# Substitutions in a nanobody directed at a DUF416 protein

The target was a DUF416 domain-containing protein from Oceanospirillaceae.

Target sequence: MTTPARRSATAFLIARVNQPHIDLAADSGYSDMSHLNKLLQKTSAYLRGELKSEANLLRFHEAFCEWREQLPDADNLNEVIIQLISSAAYSAVESLFDPECDDTDLLINAVNEIYADMKDAGSDTADFEEYFTSLLDACAEVVNENAARPLPAAYFDLLKQADASLFGLSQ

Starting nanobody, numbered sequentially rather than by an antibody scheme: QVQLVESGGGLVQAGGSLRLSCAASGSFFSLFAIGWYRQAPGKQRELVAAIASDGSTDYADSVKGRFTLSRDNAKNTVYLQMNSLKPEDTAVYYCNVVGWGGYWGQGTQVTVSS

The predicted pose of the binder on its target:
């Protein structure tokens, strides 16, 4: 049985390491990324113990949800990745406060479906898949089954040391 | 953050040749399938040729036999050799990772005069 903190850590990792795709989508004009970026910032601060207020985090979460409801349908692979990131960012917050929220397998499956789409297009995803597995394993090691907020410094070091997105863009 | 730079376009007479280059930074370029696309005025952008990570290629019917795609992974570059050019090949040519239509470079103009 995974804890709220472990479920949140996995979801936030999936969202946060894909930051270069958010930057690419902003440049393309797909949507205004400010609500997504702000939520990721506040979620990080909350998981570190720097943001104390649950109510403050939940205000940003609510604004993010309203923005997410208006997110355009995905028309290309980067936009599919933005929808993955948005789902992961949502789950990172919900996992902390809703005991019925356990989206870890759904998020992992969504990443793997994107790898399948990349393979269908002719790309070689084996190294990306190995990298993803190694990040998940490292996350489970540093955010153990007894983990609670604030998450350990090693978790944030893992995020900082991640050199690339799950899909081959450099940080 | 990701930047693909097209070059090699120009003005040529019908029957002439051009070689386009698509260059990228980064260590992952060799893993991606790369496509060349073109867009003529008032038309939708269309896929012209694609090269998979394993080097296999695919071409639109309109360019088969005239265009040849190759890649040099040591230089992070894909080349489109365009022979027997026709006025209908006139377009701005773009390269991108296949499926990644979220970002387009400036492209390179190819103009084929009759």
């Amino acid at each position: 049985m995974t804890t709220p903190a472990r479920r949140s850590a996995t979801a936030f990792l999936i969202a946060r390491v894909n930051q270069p795709h958010i930057d690419l989508a902003a440049d393309s004009g797909y949507s205004d990324m400010s609500h997504l970026n702000k939520l990721l910032q506040k979620t990080s601060a909350y998981l570190r113990g720097e943001l104390k207020s649950e109510a403050n985090l939940l205000r940003f979460h609510e604004a993010f949800c309203e923005w997410r409801e208006q997110l355009p349908d995905a028309d290309n692979l980067n936009e599919v990745i933005i929808q993955l990131i948005s789902s992961a960012a949502y789950s990172a917050v919900e996992s902390l406060f809703d005991p019925e929220c356990d989206d870890t397998d759904l998020l992992i499956n969504a990443v793997n479906e994107i790898y399948a789409d990349m393979k269908d297009a002719g790309s070689d995803t084996a190294d990306f898949e190995e990298y993803f597995t190694s990040l998940l394993d490292a996350c489970a090691e540093v955010v153990n089954e007894n983990a609670a907020r604030p998450l350990p410094a090693a978790y944030f070091d893992l995020l900082k040391q991640a050199d690339a997105s799950l899909f081959g863009l450099s940080q | 953050q990701v930047q693909l730079v097209e070059s090699g376009g120009g003005l040529v007479q019908a029957g002439g040749s051009l070689r386009l280059s698509c260059a990228a930074s980064g260590s992952f370029f060799s893993l991606f399938a790369i496509g060349w696309y073109r867009q003529a005025p008032g038309k939708q952008r269309e896929l012209v040729a694609a090269i998979a990570s394993d080097g296999s290629t695919d071409y639109a019917d309109s360019v088969k036999g005239r265009f040849t795609l190759s890649r040099d992974n040591a230089k992070n570059t894909v080349y489109l050799q365009m022979n027997s050019l026709k006025p209908e090949d006139t377009a701005v040519y773009y390269c991108n990772v296949v499926g990644w239509g979220g970002y387009w470079g400036q492209g390179t103009q190819v103009t084929v005069s009759s």

All structures and binding outcomes described here were computed, and none was measured.

## Trial 1. Phe28 to Glu

Predicted binding after the substitution of Phe28 to Glu in CDR1 was greatly reduced. The ring had rested against the target's Phe128, Ala164 and Gly168, whereas the variant could not be placed reliably on the target. A carboxylate probably suited this largely nonpolar patch poorly, and the starting design remained the incumbent.

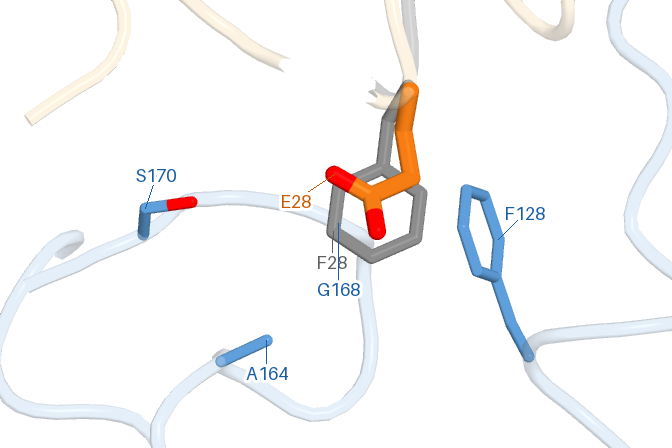
Phe28 to Glu, with the old side chain gray, the new one orange, and target residues Phe128, Ala164, Gly168 and Ser170 blue. Here and below, any dashes link polar atoms that lie close in one sampled model; a bond that most other predictions lack is treated as absent in the text.

## Trial 2. Leu31 to Asp

Once Leu31 to Asp was introduced into CDR1, the nanobody became a weaker predicted binder, and the substitution was discarded. Leucine had lain against the target's Asp124 and Phe128. Aspartate kept the main-chain hydrogen bond with Asp124 but replaced that packing with a negative charge near the target's Asp124 and Asp127, which presumably repelled it.

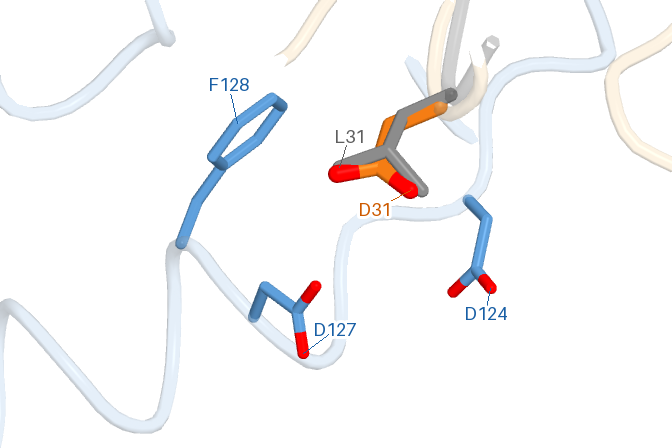
Leu31 to Asp beside target residues Asp124, Asp127 and Phe128.

## Trial 3. Ser27 to Tyr and Ser53 to Ala

In the variant combining Ser27 to Tyr and Ser53 to Ala, predicted recognition of the target was better. Position 27 in CDR1, previously without a stable contact, formed a backbone hydrogen bond to the target's Ser170. In CDR2, Ala53 gave up the serine hydroxyl's bond to the target's Gly122, kept the main-chain bond, and settled against the adjacent Ser123 and Asp124. Either substitution could have supplied the gain, and both entered the incumbent.

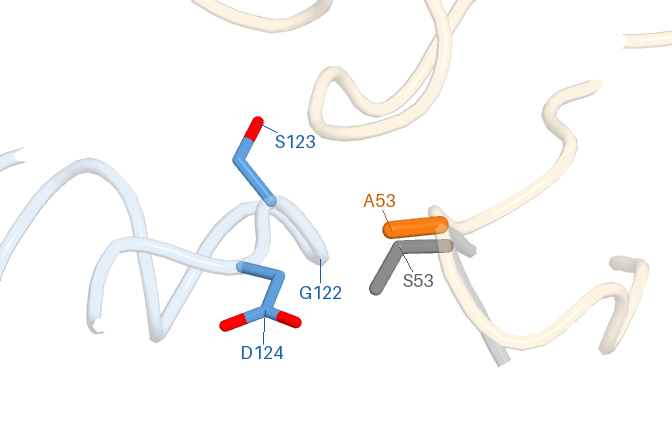
Ser53 to Ala beside target residues Gly122, Ser123 and Asp124.

## Trial 4. Gly99 to Asp and Tyr103 to Trp

Modelled binding after Gly99 to Asp and Tyr103 to Trp, both in CDR3, was essentially unchanged. Asp99 preserved the main-chain bond with the target's Leu77, and Trp103 still met the target's Leu24, though no longer its Asp27. The binder's Gly101 lost a hydrogen bond to the target's Asn76. The surviving contacts apparently sufficed, but neither substitution was carried forward.

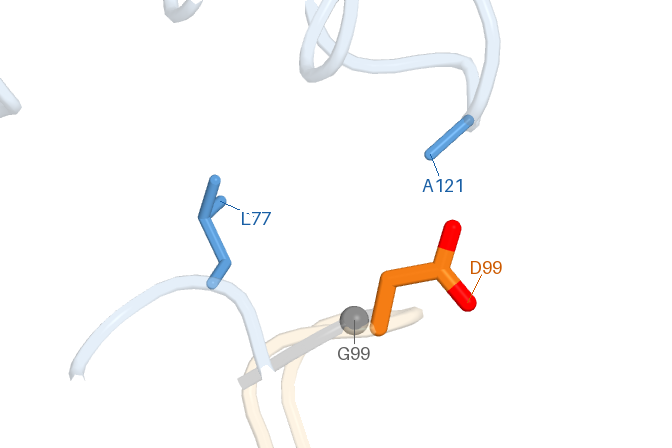
Gly99 to Asp with target residues Leu77 and Ala121.

## Trial 5. Ala52 to Val and Gly101 to Phe

With Ala52 to Val and Gly101 to Phe in place, the nanobody was predicted to bind far more weakly. Valine in CDR2 touched the target's Gly122 as alanine had, while Phe101 in CDR3 lost the backbone bond to the target's Asn76 and only grazed it. The loop may have needed glycine's conformational freedom, although crowding by valine could not be excluded. The incumbent stood.

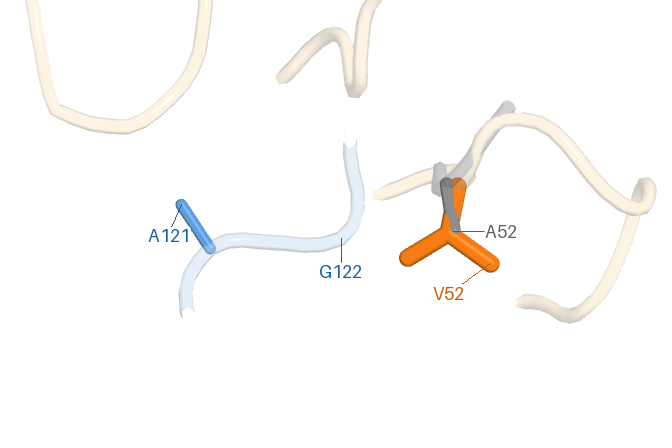
Ala52 to Val beside target residues Ala121 and Gly122.

## Trial 6. Leu31 to Tyr

In the Leu31 to Tyr variant, computed recognition was far better, and this design became the incumbent. Tyrosine retained leucine's main-chain bond with the target's Asp124 and its packing against Asp124, Asp127 and Phe128, and added a hydrogen bond to Asp127. A broad, uncharged ring plausibly covered this acidic and aromatic surface more fully than leucine could.

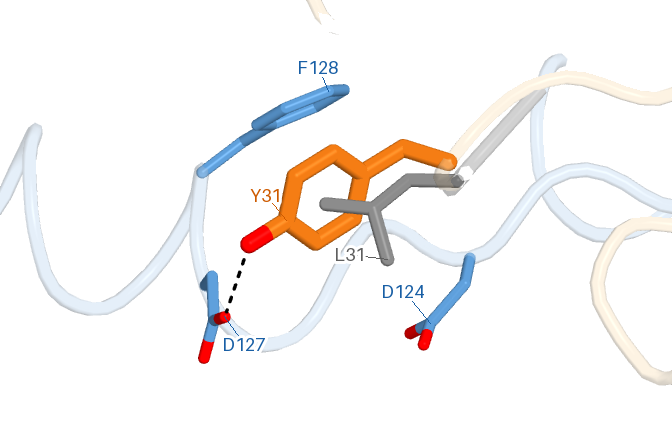
Leu31 to Tyr with target residues Asp124, Asp127 and Phe128.

## Trial 7. Tyr31 to Asp

Predicted binding after Tyr31 to Asp was sharply reduced, so tyrosine stayed. As in Trial 2, a carboxylate sat near the target's Asp124 and Asp127, suggesting repulsion on top of lost packing. The disturbance spread along CDR1: although Phe28 gained contact with the target's Phe128, Gly26 and Phe28 lost their main-chain bonds to the target's Ser170 and Gly168, and Tyr27 left its Leu169.

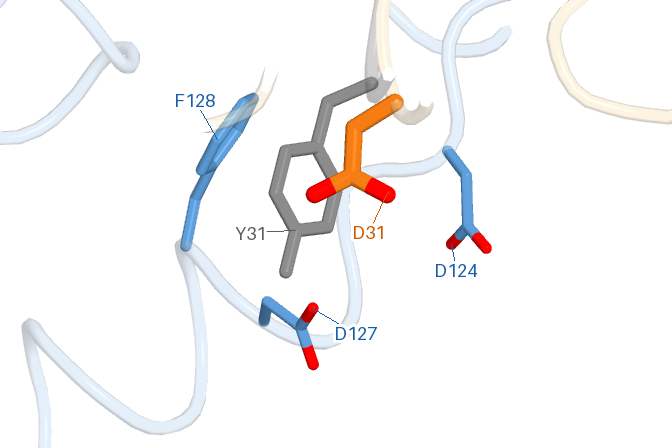
Tyr31 to Asp with target residues Asp124, Asp127 and Phe128.

## Trial 8. Phe32 to Gln and Ala33 to Asn

Once Phe32 to Gln and Ala33 to Asn were introduced into CDR1, the modelled binder became much weaker, and both were dropped. Phenylalanine had leaned on the target's Met118, Phe128 and Gly168, which glutamine scarcely reached. Asn33 exchanged the backbone bond to the target's Ser123 for a bond and packing with its Ala121, a residue the binder's Val98 ceased to touch. Polarity at 32, bulk at 33, or both may have been responsible.

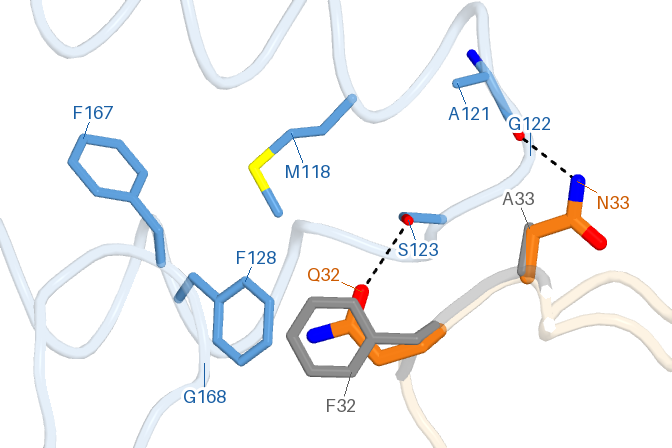
Phe32 to Gln and Ala33 to Asn among target residues including Met118, Ala121, Ser123, Phe128 and Gly168.

## Trial 9. Phe32 to Leu

In the Phe32 to Leu variant, recognition was predicted to be better, and leucine joined the incumbent. It kept contact with the target's Phe128 while giving up Met118 and Gly168, and the binder's Phe28 regained its own contact with Phe128. A smaller hydrophobic side chain may have let the two binder residues share that ring more comfortably.

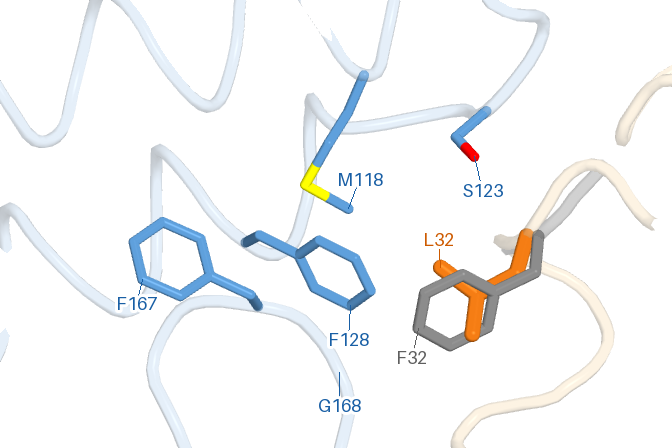
Phe32 to Leu with target residues Met118, Ser123, Phe128, Phe167 and Gly168.

## Trial 10. Phe28 to Met

Computed binding after Phe28 to Met was about the same, and the incumbent kept phenylalanine. Methionine no longer reached the target's Ala164, Leu169 or Ser170, but still lay against Phe128 and Gly168 and held the main-chain bond to the latter. Set beside the glutamate result, this suggested that hydrophobicity mattered more here than aromaticity.

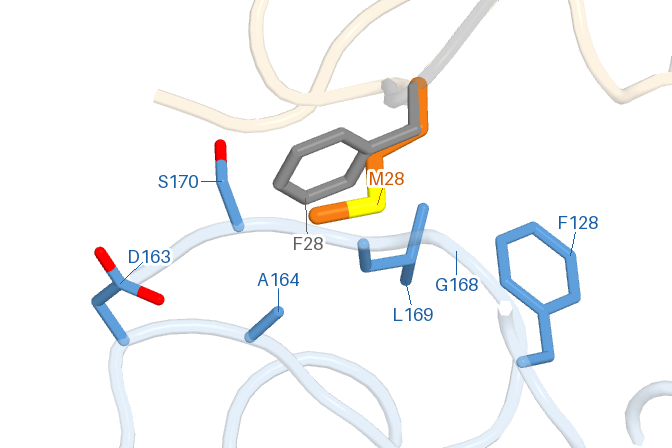
Phe28 to Met among target residues including Phe128, Ala164, Gly168, Leu169 and Ser170.

## Trial 11. Ala33 to Val and Gly102 to Leu

With Ala33 to Val and Gly102 to Leu introduced, the nanobody became a far weaker predicted binder. Val33 lost the backbone bond to the target's Ser123. In CDR3, Leu102 reached the target's Leu24, where glycine had only brushed Asn76 and Glu79. Meanwhile, the binder's Val98 left the target's Ala121, and Trp100 lost its main-chain bonds to the target's Leu77 and Asn78. Added bulk at either site may have displaced CDR3, and neither substitution was kept.

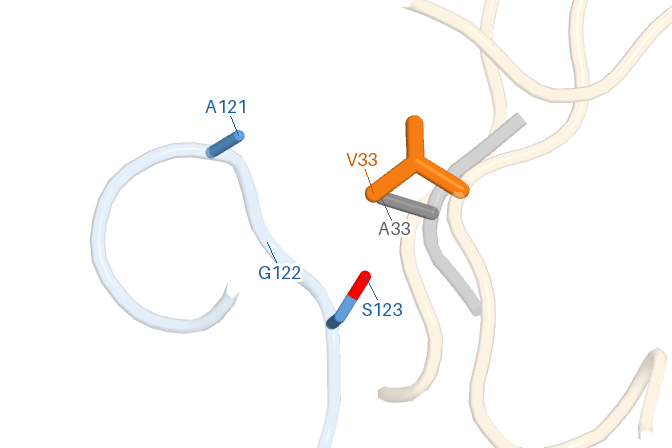
Ala33 to Val beside target residues Ala121, Gly122 and Ser123.

## Trial 12. Tyr27 to Trp and Trp100 to Ser

In the variant carrying Tyr27 to Trp and Trp100 to Ser, modelled recognition was far poorer, and the incumbent stood. Trp27 stayed against the target's Leu169 and added packing and a hydrogen bond with Ser170. In CDR3, Trp100 had spanned the target's His21, Leu77, Asn78 and Leu169, whereas serine kept only a main-chain bond with Asn78. Losing that large ring was the likelier cause, although it was not tested alone.

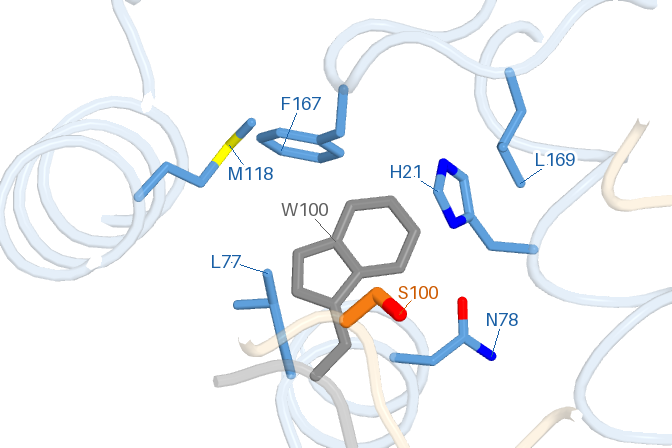
Trp100 to Ser among target residues including His21, Leu77, Asn78 and Leu169.

## Trial 13. Ala33 to Ile

Predicted binding after Ala33 to Ile was greatly reduced, so alanine remained. Isoleucine kept the contacts with the target's Gly122 and Ser123 and also reached Ala121, which the binder's Val98 relinquished. The binder's Phe28 left the target's Phe128, and its Trp100 traded the bond with the target's Leu77 for contacts with Leu24 and Asn76. Bulk at 33 thus seemed sufficient to unsettle both CDR1 and CDR3.

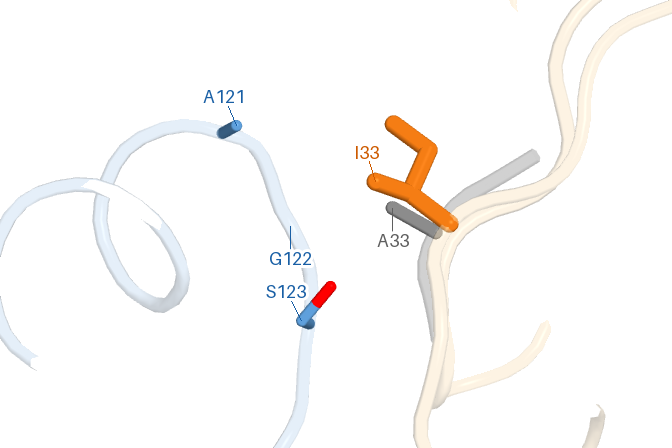
Ala33 to Ile beside target residues Ala121, Gly122 and Ser123.

## Trial 14. Leu32 to Ile and Trp100 to Val

Once Leu32 to Ile and Trp100 to Val were introduced, the nanobody was expected to bind much more weakly, and both were rejected. Ile32 still met the target's Phe128, but the binder's Phe28 no longer did. Val100 engaged only the target's Leu77, and the neighbouring Gly101 lost its bond to the target's Asn78. Valine was probably too small to replace tryptophan, though altered branching at 32 may have contributed.

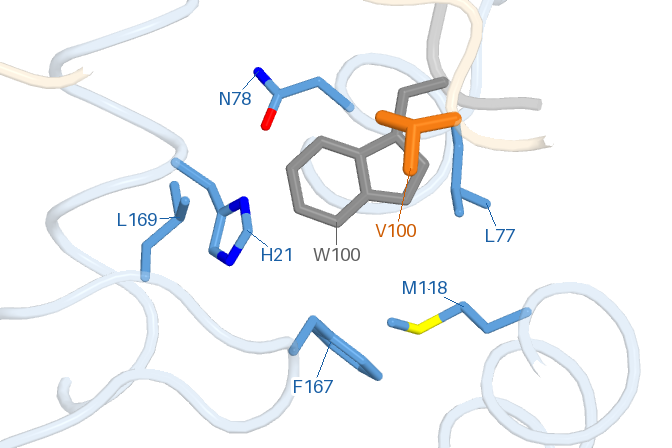
Trp100 to Val among target residues including His21, Leu77, Asn78 and Leu169.

## Trial 15. Tyr31 to Phe

In the Tyr31 to Phe variant, predicted recognition was intact but no better, and tyrosine was retained. Phenylalanine preserved the packing against the target's Asp124, Asp127 and Phe128, losing only the hydrogen bond to Asp127. The gain in Trial 6 therefore appeared to come from the ring rather than its hydroxyl.

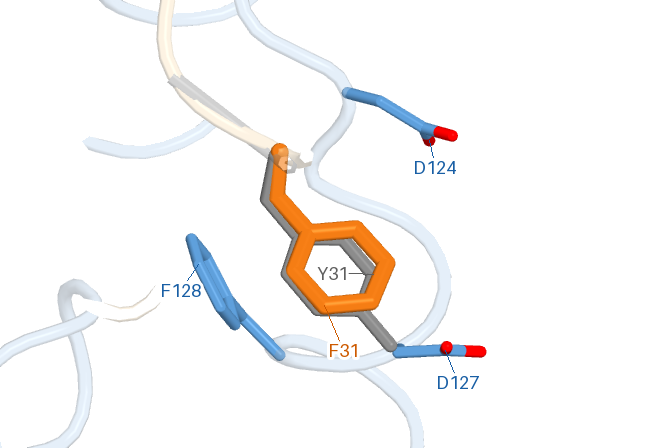
Tyr31 to Phe with target residues Asp124, Asp127 and Phe128.

## Trial 16. Ala33 to Pro

Modelled binding after Ala33 to Pro was reduced, leaving the incumbent in place. Proline lay along the target's Ala121 to Ser123 but lost the backbone bond to Ser123, consistent with its lack of an amide hydrogen. As with isoleucine, the binder's Phe28 and Val98 lost their packing against the target's Phe128 and Ala121, and Trp100 its bond to the target's Leu77, again suggesting limited room.

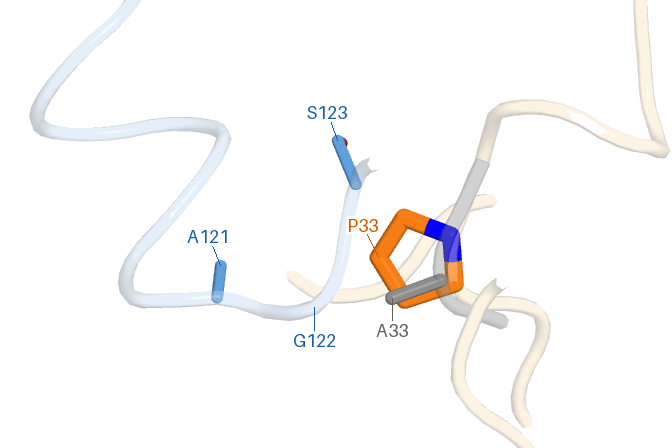
Ala33 to Pro beside target residues Ala121, Gly122 and Ser123.

## Trial 17. Tyr27 to Thr and Gly101 to Phe

With Tyr27 to Thr and Gly101 to Phe in place, the computed binder became far weaker, and neither was adopted. Threonine maintained contact with the target's Leu169. Phe101 lost the backbone bond to the target's Asn78, while the binder's Trp100 shifted from the target's His21 to Leu24 and lost its bonds with Leu77 and Asn78. Together with Trial 5, this implicated Phe101 without isolating it.

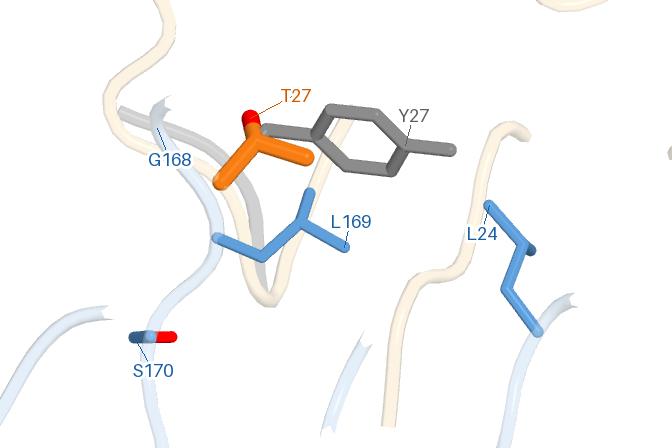
Tyr27 to Thr with target residues Leu24, Gly168, Leu169 and Ser170.

## Trial 18. Tyr103 to His

In the Tyr103 to His variant, predicted recognition was about the same, and the incumbent was retained. Histidine kept tyrosine's contact with the target's Leu24 but not Ser28, and the binder's Trp100 lost its bond to the target's Leu77. As with tryptophan in Trial 4, a different ring against Leu24 seemed adequate.

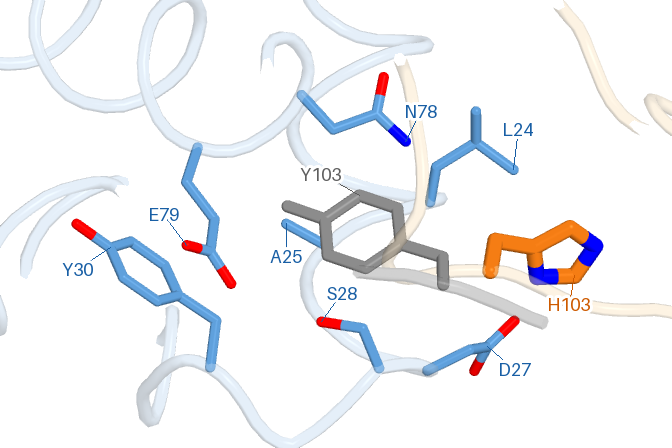
Tyr103 to His among target residues including Leu24, Asp27 and Ser28.

## The final design and the preferences of the target

The best design combined Ser27 to Tyr, Leu31 to Tyr, Phe32 to Leu and Ser53 to Ala. It was predicted to bind far better than the starting nanobody, with a confidently modelled interface.

Final sequence: QVQLVESGGGLVQAGGSLRLSCAASGYFFSYLAIGWYRQAPGKQRELVAAIAADGSTDYADSVKGRFTLSRDNAKNTVYLQMNSLKPEDTAVYYCNVVGWGGYWGQGTQVTVSS

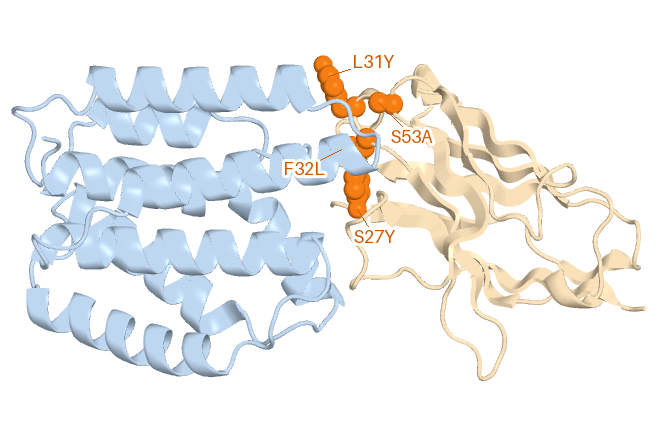
The final complex, with the target pale blue, the binder pale orange, and side chains differing from the start as orange spheres.

The predictions favored a hydrophobic CDR1 cluster around the target's Phe128, with phenylalanine or methionine at binder position 28, tyrosine or phenylalanine at 31, and leucine at 32. Alanines at 33, 52 and 53 lay close to the target's Gly122 loop, although the benefit of Ala53 was never separated from that of Tyr27. In CDR3, the favored designs kept the large Trp100 and flexible Gly101 against the target's Leu77 and Asn78, while position 103 tolerated different rings.

The predictions disfavored acidic side chains at binder positions 28 and 31 and every enlargement of Ala33 tried. On the evidence of paired substitutions only, they also argued against shrinking Trp100 or placing a bulky residue at 101.